Interviewer: We start with a nanobody against a response regulatory domain-containing protein.

The target sequence is: MDHVDHVMIVDDDREIRALAGNFLKKNGLAVTLAADGRQMRSLLESLSVDLIVLDIMMPGDDGLVLCRELRSGKPRRIPLLLLTARSDDMDRVIGLEMGADDYLVKPFSVIELLARLQALVRREPAGTTRLS

The starting nanobody is: QVQLQESGGGLVQAGGSLRLSCAASEHTSSITAVGWFRQAPGKEREFVAAIYIPFDETYYADSVKGRFTISRDNAKRTQYLQMSSLKPEDTAVYYCAARVYRKSSTSATINYYWGQGTQVTVSS

Predicted structure:
């Protein structure tokens, strides 16, 4: 069975979830959508995902709090891409220092999102061929 | 609105020390981070140090680790940047910043509030 990388998108913006989700599906990824941190936590209890895209700006929990949660106490580290509001703010630096793997500033193109996610997927363990 | 006022900048010889202060006009639980950025002539503004308040954790740019220390006094609504072993490369305008996270049932906002800046000049 060929592996299909599974990404979770955590963002409260319905249009961003739909646009990014549909684009990633068309490009060979499985996608699960979460509207907030509560949904994210619930889904991660029952699903295995290969990557997480996490919006910092959501109702409820601050995305930096969620970023810290994803990096503490987990038996497996899931690659994490943060969506931030601006490139020159503290969110990016603090998020990366907390252990996020990459960031992307809103507004962003779905093509750039895909490219960054593909780069994170290619960081697989030694012995993985890069030829498909 | 959060208003920030820096003080403590000035001229210092290489190897010297300075302590910058940043006072906030009000105390609010919506401030989730405080920090410092700097901008040298002809360069882009760069991160120096921050405190993420919910976890009371400090973060530093690699160029200042071991030389600068950020701290805060919540009762005085003031944060500090203790700068030691200063180098000419540390010459810049230093800006205090506060990250304010406000949420509602339908959205959240992150706003950054900035001081006017204080000049630090390190002579050789």

How does it sit?

Designer: All structures and outcomes here are computed, not measured. Numbering runs sequentially along each chain. The binder's framework and CDR2 cover a helical face bearing the target's Leu64, Met90, Val93, Ile94 and Met98. CDR3 reaches the neighbouring loops, and its Arg99 forms salt bridges with the target's Asp62 and Asp91.

Interviewer: Suppose Y52V and Y59L are present. Is the binder poorer?

Designer: Yes, it is predicted to be poorer. In CDR2, Tyr52 hydrogen-bonds to the target's Asp62 and rests against Leu64, Ile94 and Met98; valine keeps only Met98. Leu59 trades the target's Ile94 for Met98. The smaller side chains probably cover this hydrophobic patch less well.

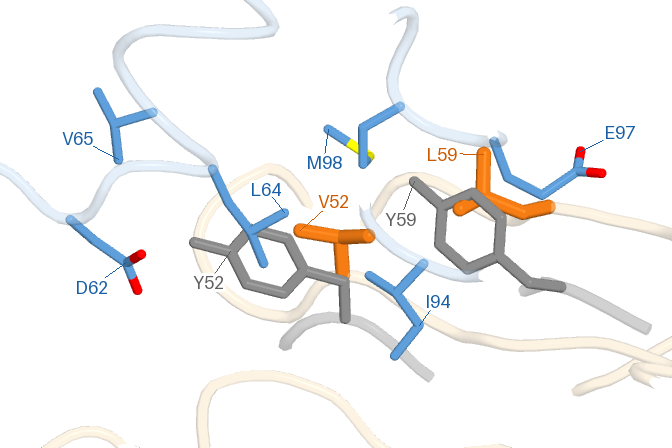
Y52V and Y59L near target Asp62, Ile94 and Met98, with old side chains gray, new ones orange and target residues blue. These views use one predicted model apiece and draw its polar contacts as dashes; only those that persist from model to model count as bonds in the text.

Interviewer: Do A97G and Y101W make a better or worse binder?

Designer: Neither; predicted binding stays comparable. Position 97 only grazes the target's Met90 either way. Trp101 lies against the target's Asp61 and Asp62 but loses tyrosine's backbone hydrogen bonds, which may therefore be dispensable. The starting sequence remains the working design.

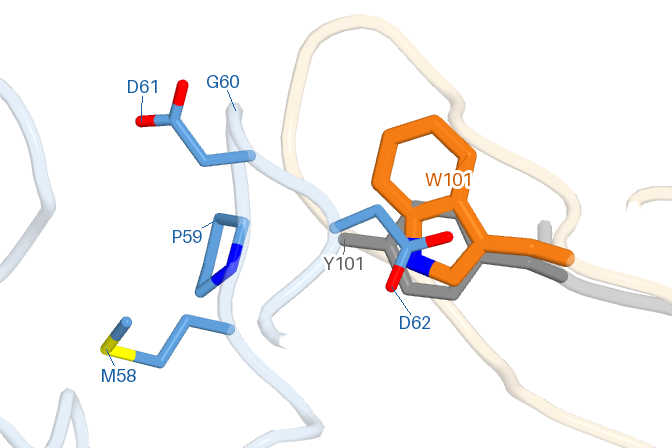
Y101W beside the target loop from Met58 to Asp62.

Interviewer: Do I53L and T106S improve recognition?

Designer: No, modelled recognition is about the same, and neither swap is kept. Both are conservative and peripheral: position 53 has no steady contact, and 106 just brushes the target's Pro59.

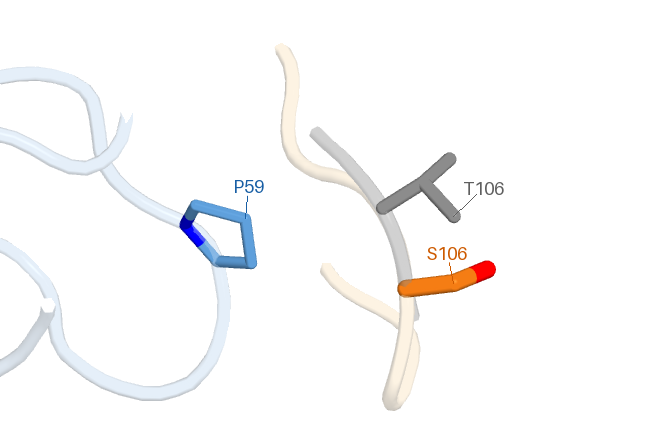
T106S near target Pro59.

Interviewer: True or false: F55G with Y112F favors binding.

Designer: False; the pair is predicted to disfavor it. Glycine removes a CDR2 ring that lies against the target's Val65, Arg68 and Met98. In CDR3, Phe112 still touches the target's Asp91 but lacks the hydroxyl to hydrogen-bond with it. Either loss could matter.

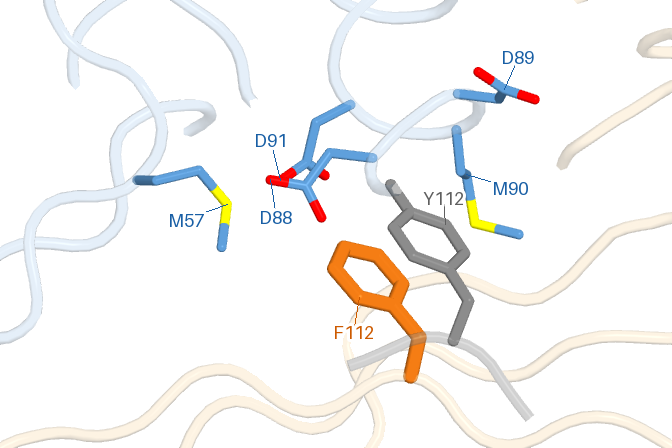
Y112F among target Met57, Asp88, Met90 and Asp91.

Interviewer: With T32Y and Y52L, does binding get stronger?

Designer: No, it is expected to weaken. Tyr32 in CDR1 reaches the target's Asp62, but Leu52 gives up the hydrogen bond to that residue and the contact with Ile94. The added ring apparently does not compensate.

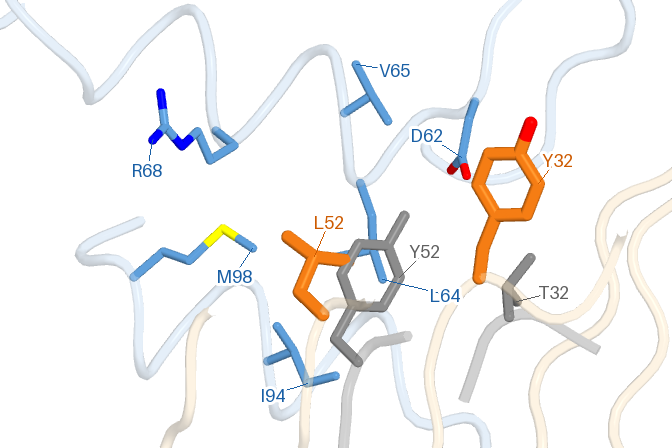
Y52L and T32Y near target Asp62, Leu64 and Ile94.

Interviewer: Suppose the variant has Y101R and S107T. Is it poorer?

Designer: No, it is predicted to be better, and becomes the working design. Neither new side chain holds a steady contact, and Tyr101's backbone hydrogen bonds disappear. However, the binder's Arg102 gains a salt bridge to the target's Asp12, and Arg99 meets the target's Met57. The gain may come from CDR3 settling differently, though neither swap is isolated.

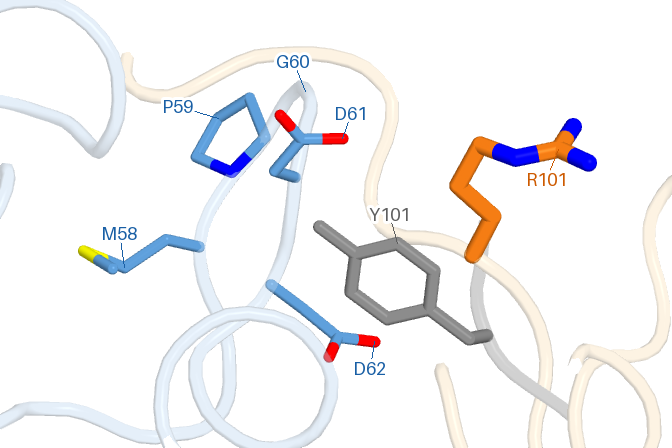
Y101R beside the target loop from Met58 to Asp62.

Interviewer: Better or worse with A33W and Y52L?

Designer: Far worse, by prediction. Trp33 in CDR1 adds contacts with the target's Met90 and Ile94 and a hydrogen bond to Asp91. But Leu52 retains only the target's Met98, and the binder shifts. Extra bulk may displace it from a close fit.

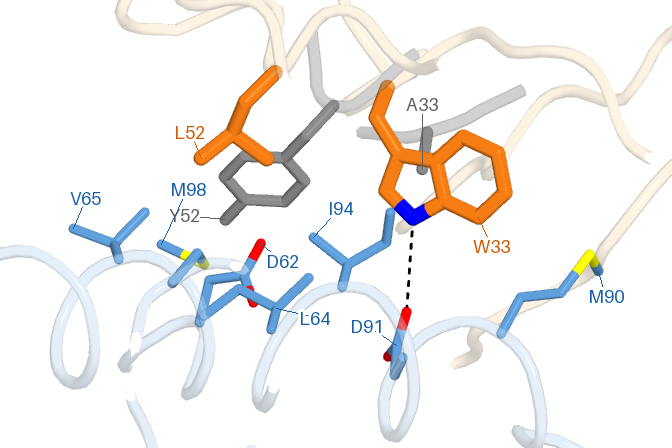
Y52L and A33W near target Asp62, Met90, Asp91 and Ile94.

Interviewer: Do Y52M and R102W improve recognition?

Designer: No, computed recognition worsens sharply, and the pose moves. Met52 loses the target's Asp62 and Ile94. Arg102 had paired with the target's Asp12 and lain along Met57, Met58 and Pro59; uncharged tryptophan holds none of these.

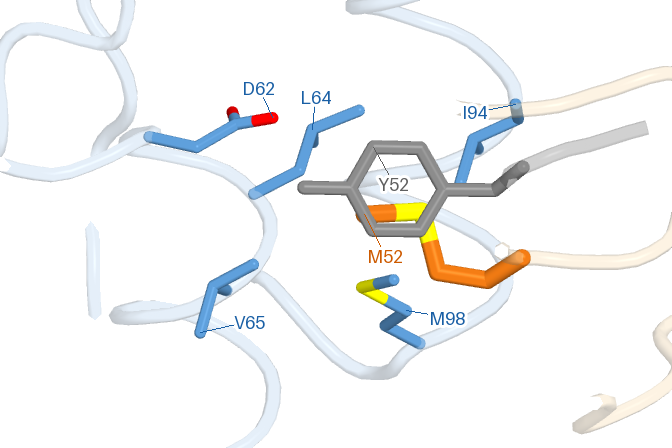
Y52M near target Asp62, Leu64, Ile94 and Met98.

Interviewer: True or false: R102K with S105P favors binding.

Designer: True, as predicted, and both swaps join the working design. Lys102 keeps the salt bridge to the target's Asp12 and the packing, though it loses a backbone hydrogen bond to Met57. Pro105 touches the target's Asp12 and Pro59, as serine did. Proline might stiffen CDR3, but the contacts don't explain the gain.

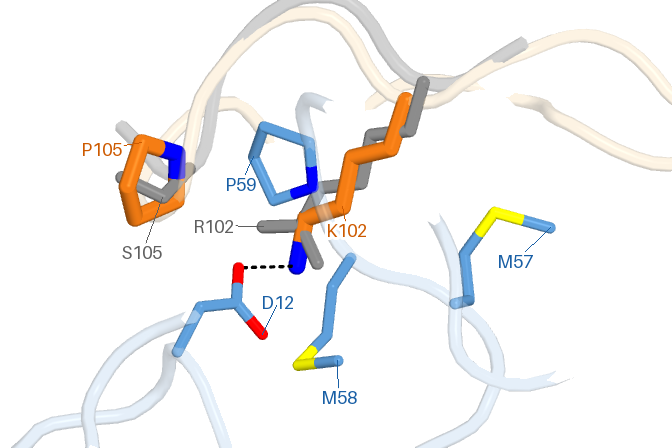
R102K and S105P beside target Asp12, Met57, Met58 and Pro59.

Interviewer: With K102S and Y112R, does binding strengthen?

Designer: No, it is predicted to weaken greatly. Short, neutral Ser102 loses the target's Asp12. In the working design, Tyr112 touches the target's Met57 and Ala85 and hydrogen-bonds to Asp88 and Asp91. Arginine forms a salt bridge with Asp88 and bonds to Ser87's backbone, but leaves the others.

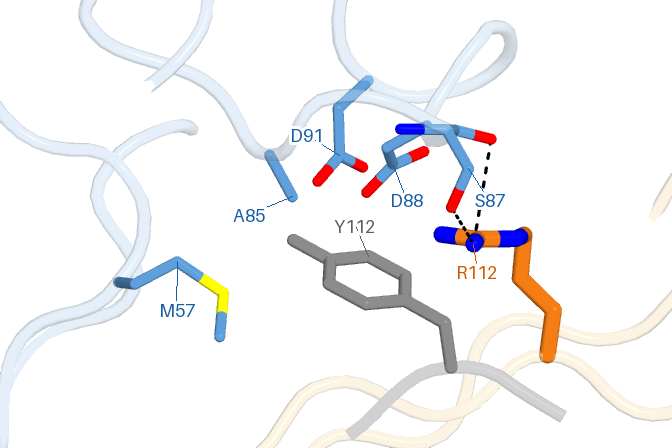
Y112R among target Met57, Ser87, Asp88 and Asp91.

Interviewer: Suppose A50T and Y112Q are present. A poorer binder?

Designer: Yes, a poorer one in the prediction, with an altered pose. Thr50 in CDR2 only skims the target's Met90, where alanine sat snugly. Gln112 turns to that methionine and abandons both target aspartates, so polarity alone seems not to replace tyrosine.

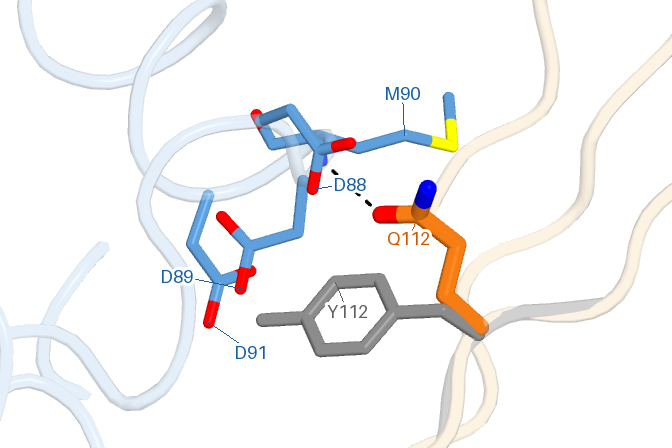
Y112Q near target Asp88, Met90 and Asp91, with the old binder laid onto the new pose.

Interviewer: Do Y52I and F55Y make it better or worse?

Designer: Much worse, as modelled. Ile52 loses the target's Asp62, Leu64 and Val65, while Tyr55 keeps Val65 and Arg68 but loses Met98. The binder shifts, plausibly because two neighbouring supports change together.

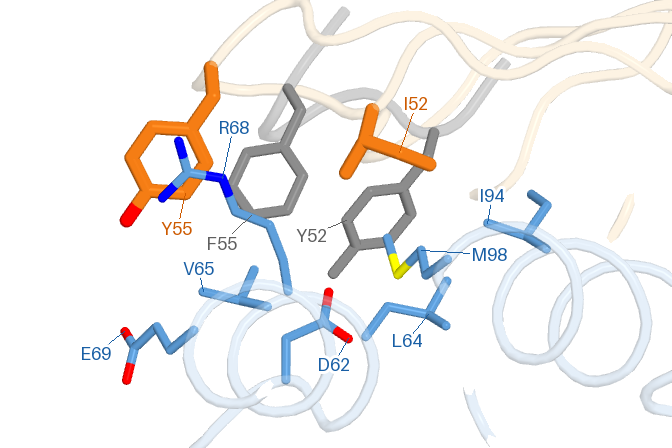
Y52I and F55Y near target Asp62, Val65, Arg68 and Met98.

Interviewer: Do Y59F and R99G improve recognition?

Designer: No, predicted recognition falls steeply and the pose changes. Phe59 keeps tyrosine's contacts and adds the target's Met98. Gly99 loses the salt bridges to the target's Asp62 and Asp91. That looks the likelier cause, though the swaps aren't separated.

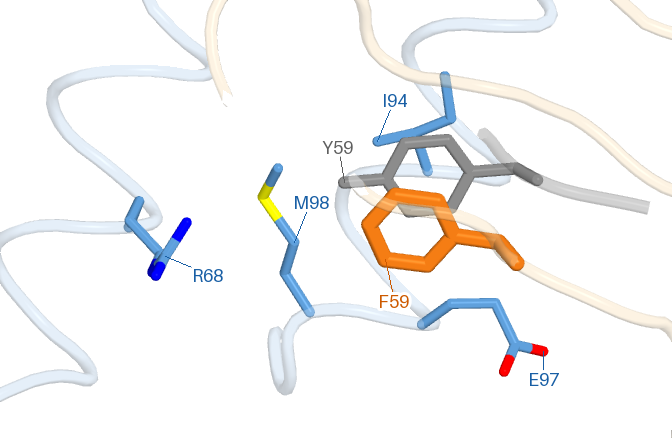
Y59F near target Ile94, Glu97 and Met98.

Interviewer: True or false: A97V with S104T favors binding.

Designer: False; they are expected to disfavor it strongly. Val97 presses on the target's Met90, which alanine only grazed, while position 104 stays marginal. The binder moves, and its Lys102 loses the target's Asp12. Crowding at Met90 is a possible reason.

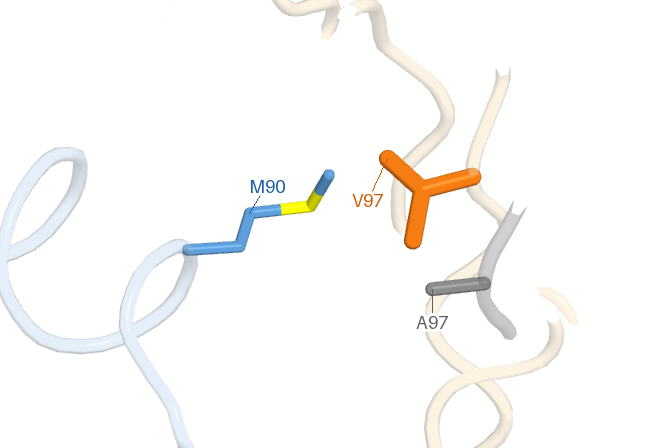
A97V beside target Met90.

Interviewer: With R99K and K102I, does binding get stronger?

Designer: No, it is computed to be much weaker. Lys99 keeps the bridge to the target's Asp91 but loses Asp62 and Met57; arginine's broader charged group seems better suited to spanning two aspartates. Ile102 also forfeits the target's Asp12 and the nearby packing.

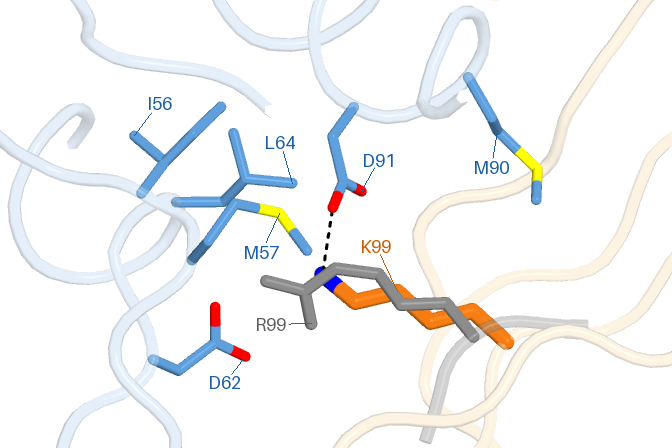
R99K among target Met57, Asp62 and Asp91.

Interviewer: Suppose A50F and A97D are present. Is the binder poorer?

Designer: Yes, predicted to be far poorer, and it sits differently. Phe50 leaves the target's Met90 for Ile94 and Glu97, while Asp97 puts a charge against that greasy methionine. Both size and charge may be unwelcome here.

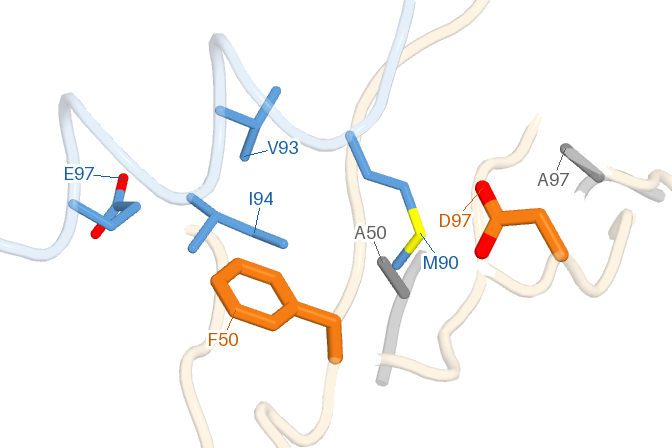
A50F and A97D near target Met90, Ile94 and Glu97.

Interviewer: Better or worse with A50M and Y52W?

Designer: Far worse, by prediction, with the binder displaced. Met50 moves from the target's Met90 to Ile94. Trp52 keeps tyrosine's hydrophobic partners but not its hydrogen bond to the target's Asp62. Covering the patch appears insufficient, although position 50 could also be responsible.

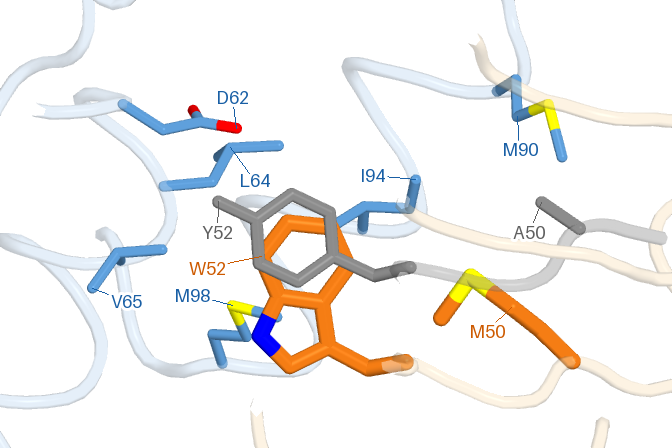
Y52W and A50M near target Asp62, Met90, Ile94 and Met98.

Interviewer: Do F55Y and Y112H improve recognition?

Designer: No, modelled recognition worsens. Tyr55 retains only the target's Arg68. The shorter His112 touches the target's Met90 instead of bonding to Asp88 and Asp91. The pose shifts, and the binder's Lys102 loses its salt bridge.

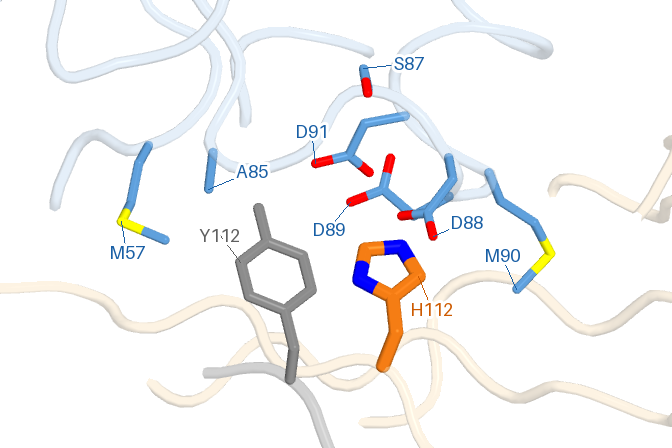
Y112H near target Asp88, Met90 and Asp91.

Interviewer: Which design comes out best overall?

Designer: The one carrying Y101R, R102K, S105P and S107T, all in CDR3. It is predicted to bind far better than the start, with a confidently modelled interface.

Its sequence is: QVQLQESGGGLVQAGGSLRLSCAASEHTSSITAVGWFRQAPGKEREFVAAIYIPFDETYYADSVKGRFTISRDNAKRTQYLQMSSLKPEDTAVYYCAARVRKKSPTTATINYYWGQGTQVTVSS

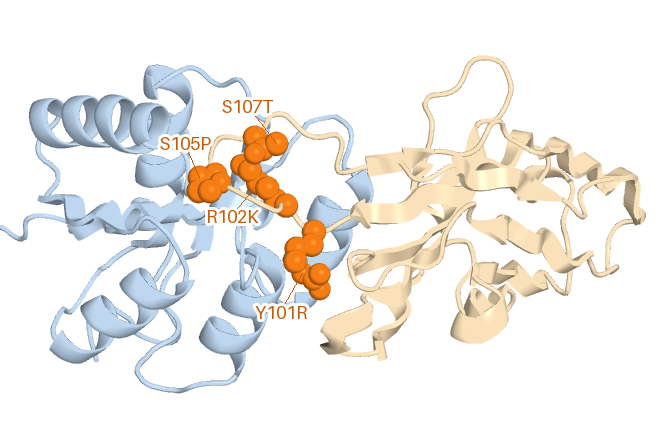
The final complex, with the target pale blue, the binder pale orange and side chains that differ from the start as orange spheres.

Interviewer: What does this target want from a binder?

Designer: The predictions favor aromatic side chains over its helical face: the binder's Tyr52, Phe55 and Tyr59, with Tyr52 also hydrogen-bonding to the target's Asp62. The framework's Phe37 and Phe47 cover the target's Met90 and Val93, and the binder's Glu57 pairs with the target's Arg68.

From CDR3, they favor arginine at 99 for the target's Asp62 and Asp91, a long positive side chain at 102 for Asp12, and tyrosine at 112 for Asp88 and Asp91. The best design pairs Lys102 with Pro105, and needs no steady contact from 101.

They argue against enlarging the binder's alanines at 33, 50 and 97 around the target's Met90, removing the charges at 99 or 102, or replacing Tyr52 or Tyr112. Since every variant changes two positions, these preferences are inferred from recurring patterns.